Our target is a putative signal transducing protein from Bacteroidota. Its sequence is: MDKKVYYTKSKVEMMGVKNLLESEGIECYEVDKVDSSYGGVFGDYQLMVDESDEEKAKALIEKFESE

The site is largely helical, with hydrophobic side chains among polar and acidic ones. We start from an 88-residue minibinder: SLRLLRRIEYLLSAMPPEPSAELRRLFERYVSIPIERRRAAERAMDRFIRALRRAPGMTEEGFEELAALIREYNRRMDARAARRAAAQ

All structures here are computed, and every verdict on binding comes from a prediction rather than a measurement.

The first mutant combines R6->H and I33->Y. Binder R6 forms salt bridges with target E13 and E65, while the backbone of I33 hydrogen-bonds to target N19. Predicted binding is far weaker, and no reliable pose emerges. Losing arginine's charge is a plausible cause.

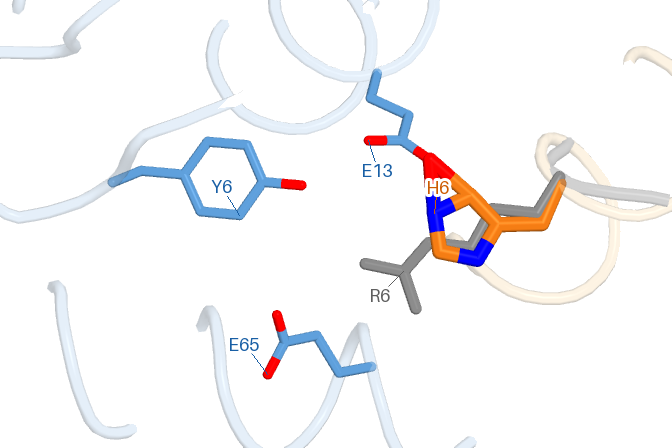
R6->H beside target Y6, E13 and E65, with the old side chain gray, the new one orange and target residues blue. These views use one predicted model apiece and draw its polar contacts as dashes; some don't hold up in repeat predictions, and the text doesn't count them.

Next, R6->Y and I33->L replace the same salt-bridging arginine and loop isoleucine. The calculation strongly disfavors the pair and cannot place the binder with confidence. Tyrosine also lacks positive charge, though position 33 may contribute.

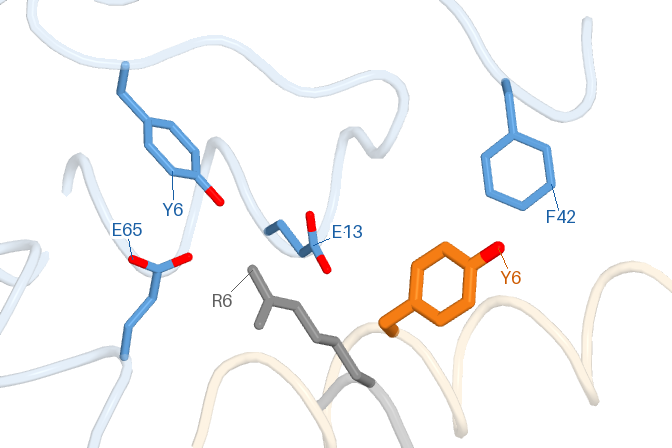
R6->Y with target Y6, E13, F42 and E65.

Now take S1->D, L2->N, P34->N and R80->K. Binder S1 and L2 lie against target F64, L2 also meets V17, P34 grazes target N19, and R80 rests on target L20. The set is predicted to impair binding severely, leaving no dependable pose. One suspect is asparagine's polar amide on a hydrophobic patch.

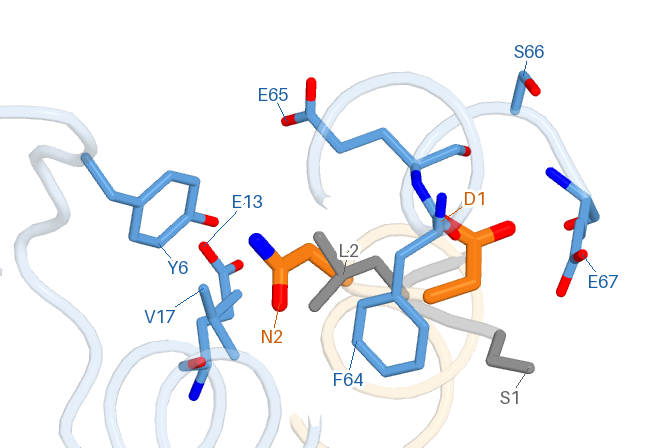
L2->N and S1->D, laid onto the earlier pose, near target E13, V17, F64 and E67.

Consider S1->L with P19->T. Binder S1 touches target F64 and makes backbone hydrogen bonds to F64 and E67; P19, in helix 2, has no steady contact. Predicted binding is stronger, so this becomes the incumbent, our running best. Binder L1 and M77 now both lean on target L20, and R6 gains a hydrogen bond to target Y6. Since T19 stays uninvolved, added hydrophobic burial is the likely benefit.

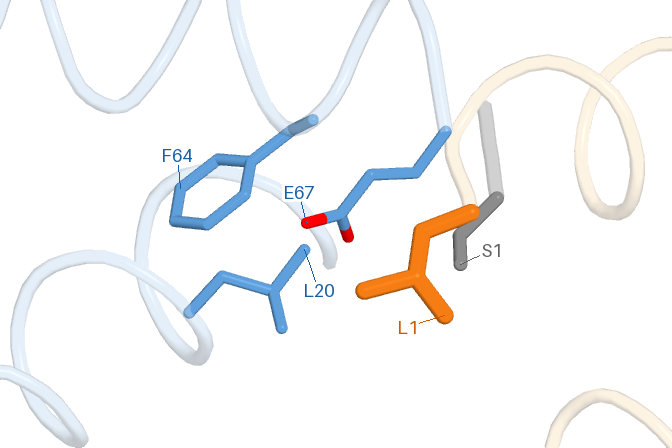
S1->L with target L20, F64 and E67.

Onto that incumbent go L2->Q, R3->S, E9->F and I35->H. Binder L2 sits against target V17 and F64, R3 bonds to the target backbone at E65 and S66, E9 bonds to target S10, and I35 contacts target N19 and S23. The combination is predicted to destabilize the complex greatly. Without a trustworthy pose, we cannot tell whether lost packing or lost hydrogen bonds matter more.

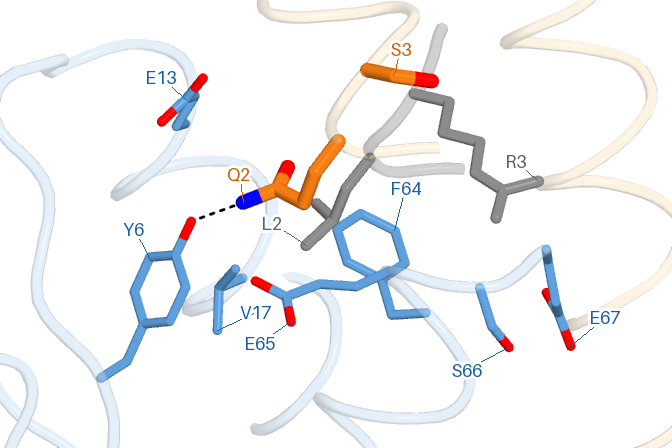
L2->Q and R3->S near target V17, F64, E65 and S66.

What about M15->K and M45->A? These binder methionines, in a loop and in helix 3, make no lasting contact with the target. The substitutions are predicted to diminish binding. The new residues make none either, so contacts do not explain the result.

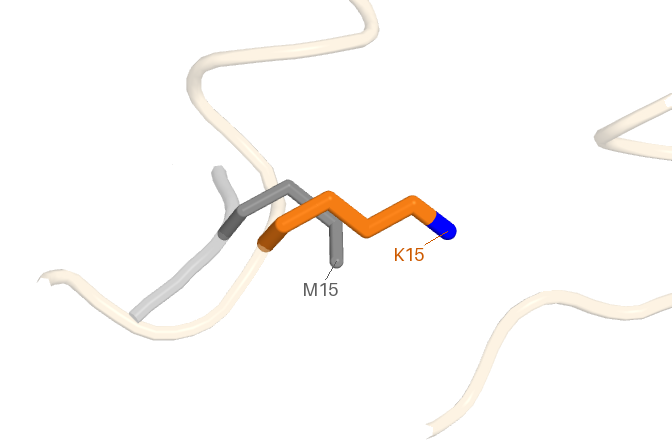
The binder's M15->K, with no target residue close enough to draw.

The next mutant carries E9->D and P34->R. Binder E9 hydrogen-bonds to target S10 and touches V12, near the like-charged E13; P34 only brushes target N19. Predicted binding is much weaker, with no convincing pose. Aspartate may be too short to reach target S10, or losing proline may loosen the binder's loop.

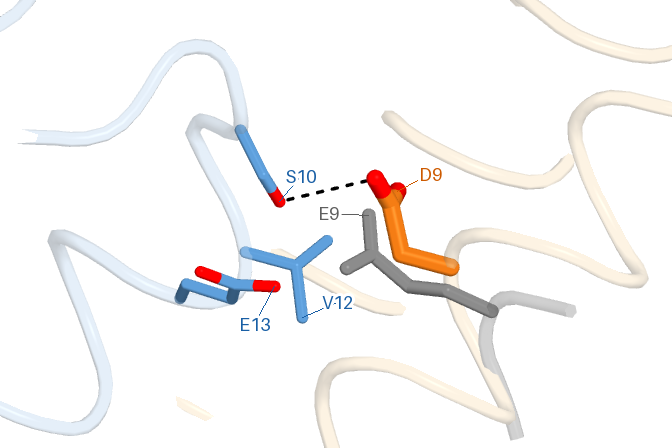
E9->D with target S10, V12 and E13.

In that same loop come I33->T and E36->P. Binder I33 bonds to target N19 through its backbone, and E36 has no regular partner on the target. The pair is predicted to improve binding, and both join the incumbent. T33 keeps the bond, while binder I35 trades its own backbone bond for packing against target N19 and L20. P36 makes no steady contact, so the gain may come from a reshaped or stiffer loop.

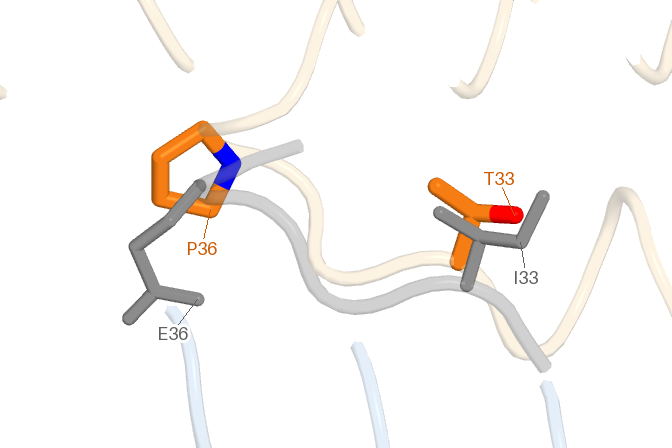
I33->T and E36->P, with no target residue near enough to show.

We turn to L1->N and R76->Y. Binder L1 covers target L20, and R76, in helix 4, bonds to the backbone of target E67. This mutant is heavily disfavored by the calculation. Although Y76 engages target F64 and E67, and N1 bonds to the E67 backbone, binder positions 1 and 35 both let go of target L20. Uncovering that leucine probably outweighs the new contacts.

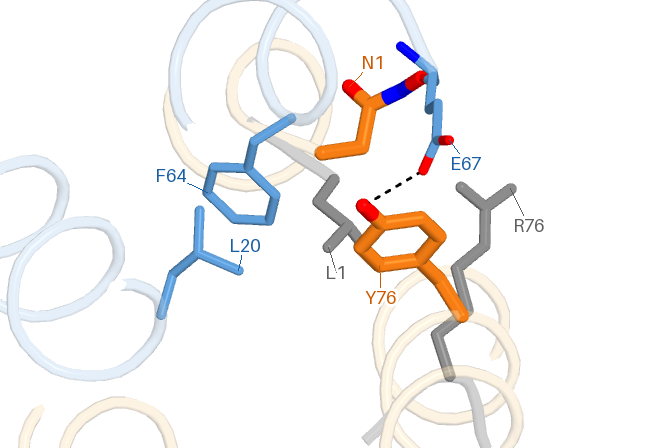
L1->N and R76->Y with target L20, F64 and E67.

Now we pair E28->L with M77->W. Binder E28, in helix 2, lies along target K11, V12 and M15, and M77 touches target L20. These are predicted to diminish binding sharply, and no credible pose results. Tryptophan may be too bulky, or glutamate may better suit the neighboring target lysine.

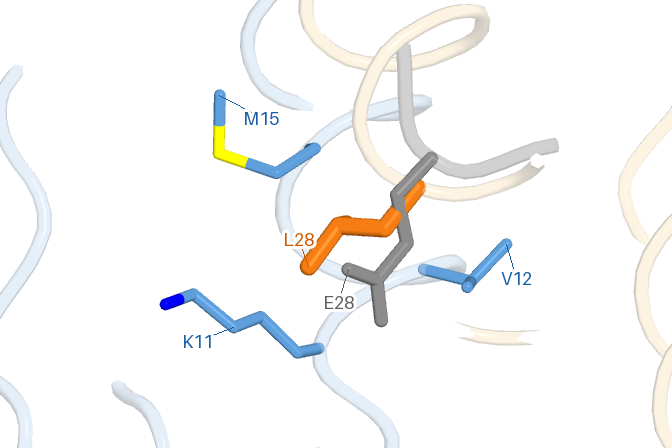
E28->L with target K11, V12 and M15.

Then come L2->P and I35->L. Binder L2 contacts target Y6, V17, F64 and E65, while I35 contacts target N19, L20 and S23. Predicted binding is about the same, and the incumbent stays. P2, lacking an amide hydrogen, loses the backbone bond to target F64 but retains most of the packing; L35 keeps only target S23. Fresh contacts from binder L1, L5 and E9 may compensate.

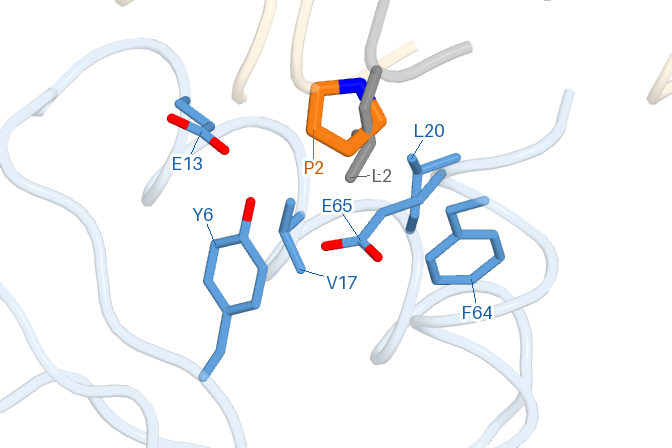
L2->P among target Y6, E13, V17, F64 and E65.

Another mutant joins V31->L to M77->W. Binder V31 rests on target M15 and bonds through its backbone to N19; M77 meets target L20. Predicted binding is far weaker, with the pose unresolved. The recurring tryptophan invites suspicion of crowding, but it has not been tested alone.

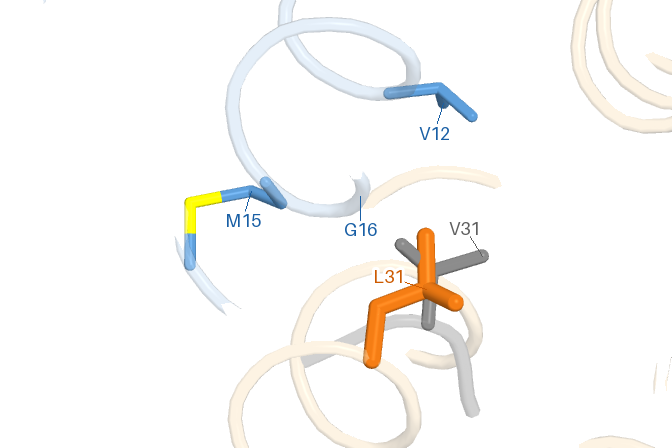
V31->L with target V12, M15 and G16.

Take S32->T and T33->V. Binder S32 skims target M15 and N19, and T33 makes its backbone bond to N19. The calculation shows no clear preference, so neither is kept. T32 settles against target M15, and V33 preserves the bond, which fits an interaction that needs no side-chain hydroxyl.

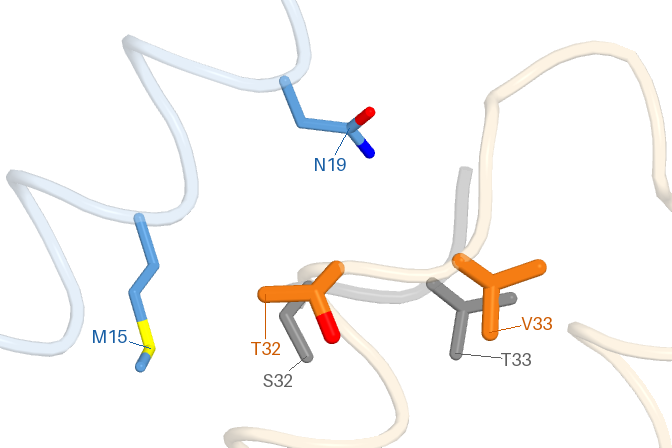
S32->T and T33->V with target M15 and N19.

Next are R6->M and R80->E. Binder R6 pairs with target E13 and E65, and R80 now pairs with target E24 and E67. The changes are predicted to destabilize the complex severely, and no reliable pose remains. The likely cause is electrostatic: both positive charges vanish, and an acid arrives among acids.

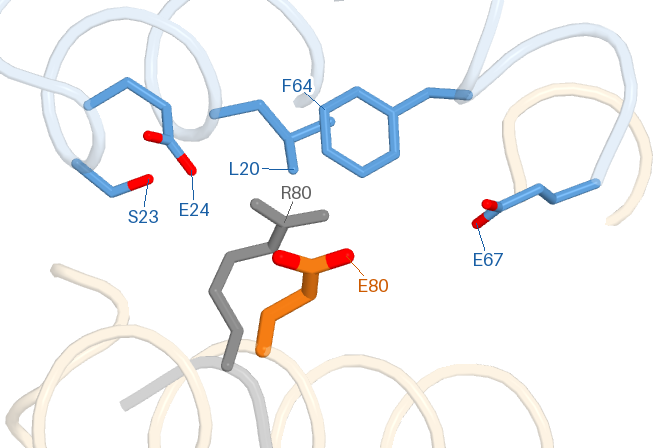
R80->E near target L20, E24, F64 and E67.

Now consider L5->I, R24->M, F48->L and L66->A. Binder L5 scarcely reaches target G16, and the others have no steady target contact. The set is predicted to boost binding and becomes the incumbent. I5 contacts target V12 and E13, and binder M24, E9 and V31 also close around V12. Burying that valine plausibly helps, though L48 and A66, still without steady contacts, could act indirectly.

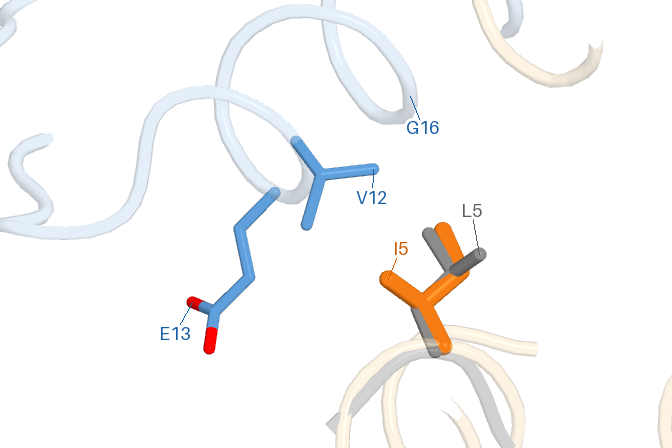
L5->I with target V12, E13 and G16.

In helix 4 we have M77->Y and R80->F. Both original residues touch target L20, and R80 also forms salt bridges to target E24 and E67. The pair is predicted to impair binding greatly. Y77 bonds to target N19, both rings reach target F64, and binder R83 pairs with target E67. Those gains apparently cannot offset losing R80's salt bridges and the packing of L1 on target L20 and M24 on target V12.

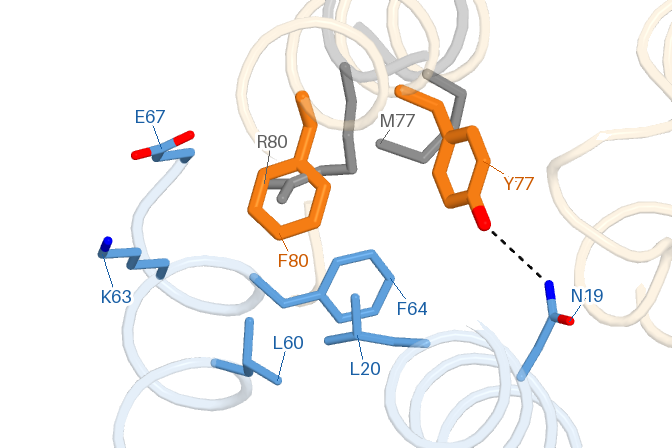
R80->F and M77->Y, with the old binder laid onto the new pose, near target N19, L20, K63, F64 and E67.

The best design overall thus carries S1->L, L5->I, P19->T, R24->M, I33->T, E36->P, F48->L and L66->A, and its predicted binding is far stronger than the starting design's. Its sequence is: LLRLIRRIEYLLSAMPPETSAELMRLFERYVSTPIPRRRAAERAMDRLIRALRRAPGMTEEGFEEAAALIREYNRRMDARAARRAAAQ

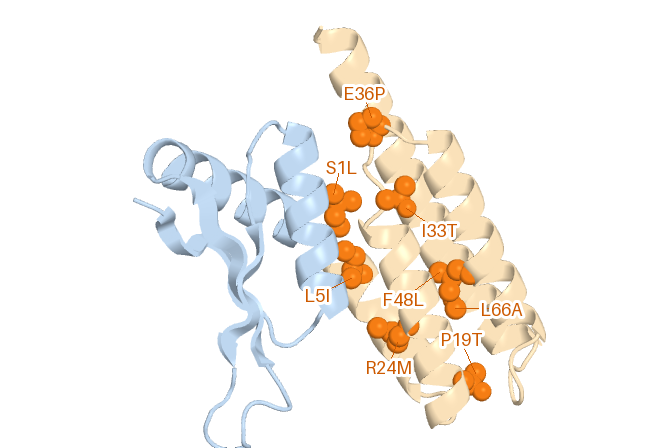
The final complex, target pale blue and binder pale orange, with side chains that differ from the start as orange spheres.

So what does this target want? The predictions favor hydrophobic cover on three patches: target V12 and M15, served by binder I5, M24, F27 and V31; target L20, by L1, I35 and M77; and target V17 and F64, by leucine or possibly proline at position 2. They favor arginines at binder positions 6 and 80, facing the target's glutamates. They also favor keeping binder E9 bonded to target S10, and the backbone at 31 and 33 bonded to target N19, with threonine or valine both acceptable at 33.

Because the substitutions come in groups, advice on any single position is an inference. Still, the calculations argue against removing either arginine, putting polar side chains at 1 and 2, replacing E9, or installing large aromatics at 77 and 80.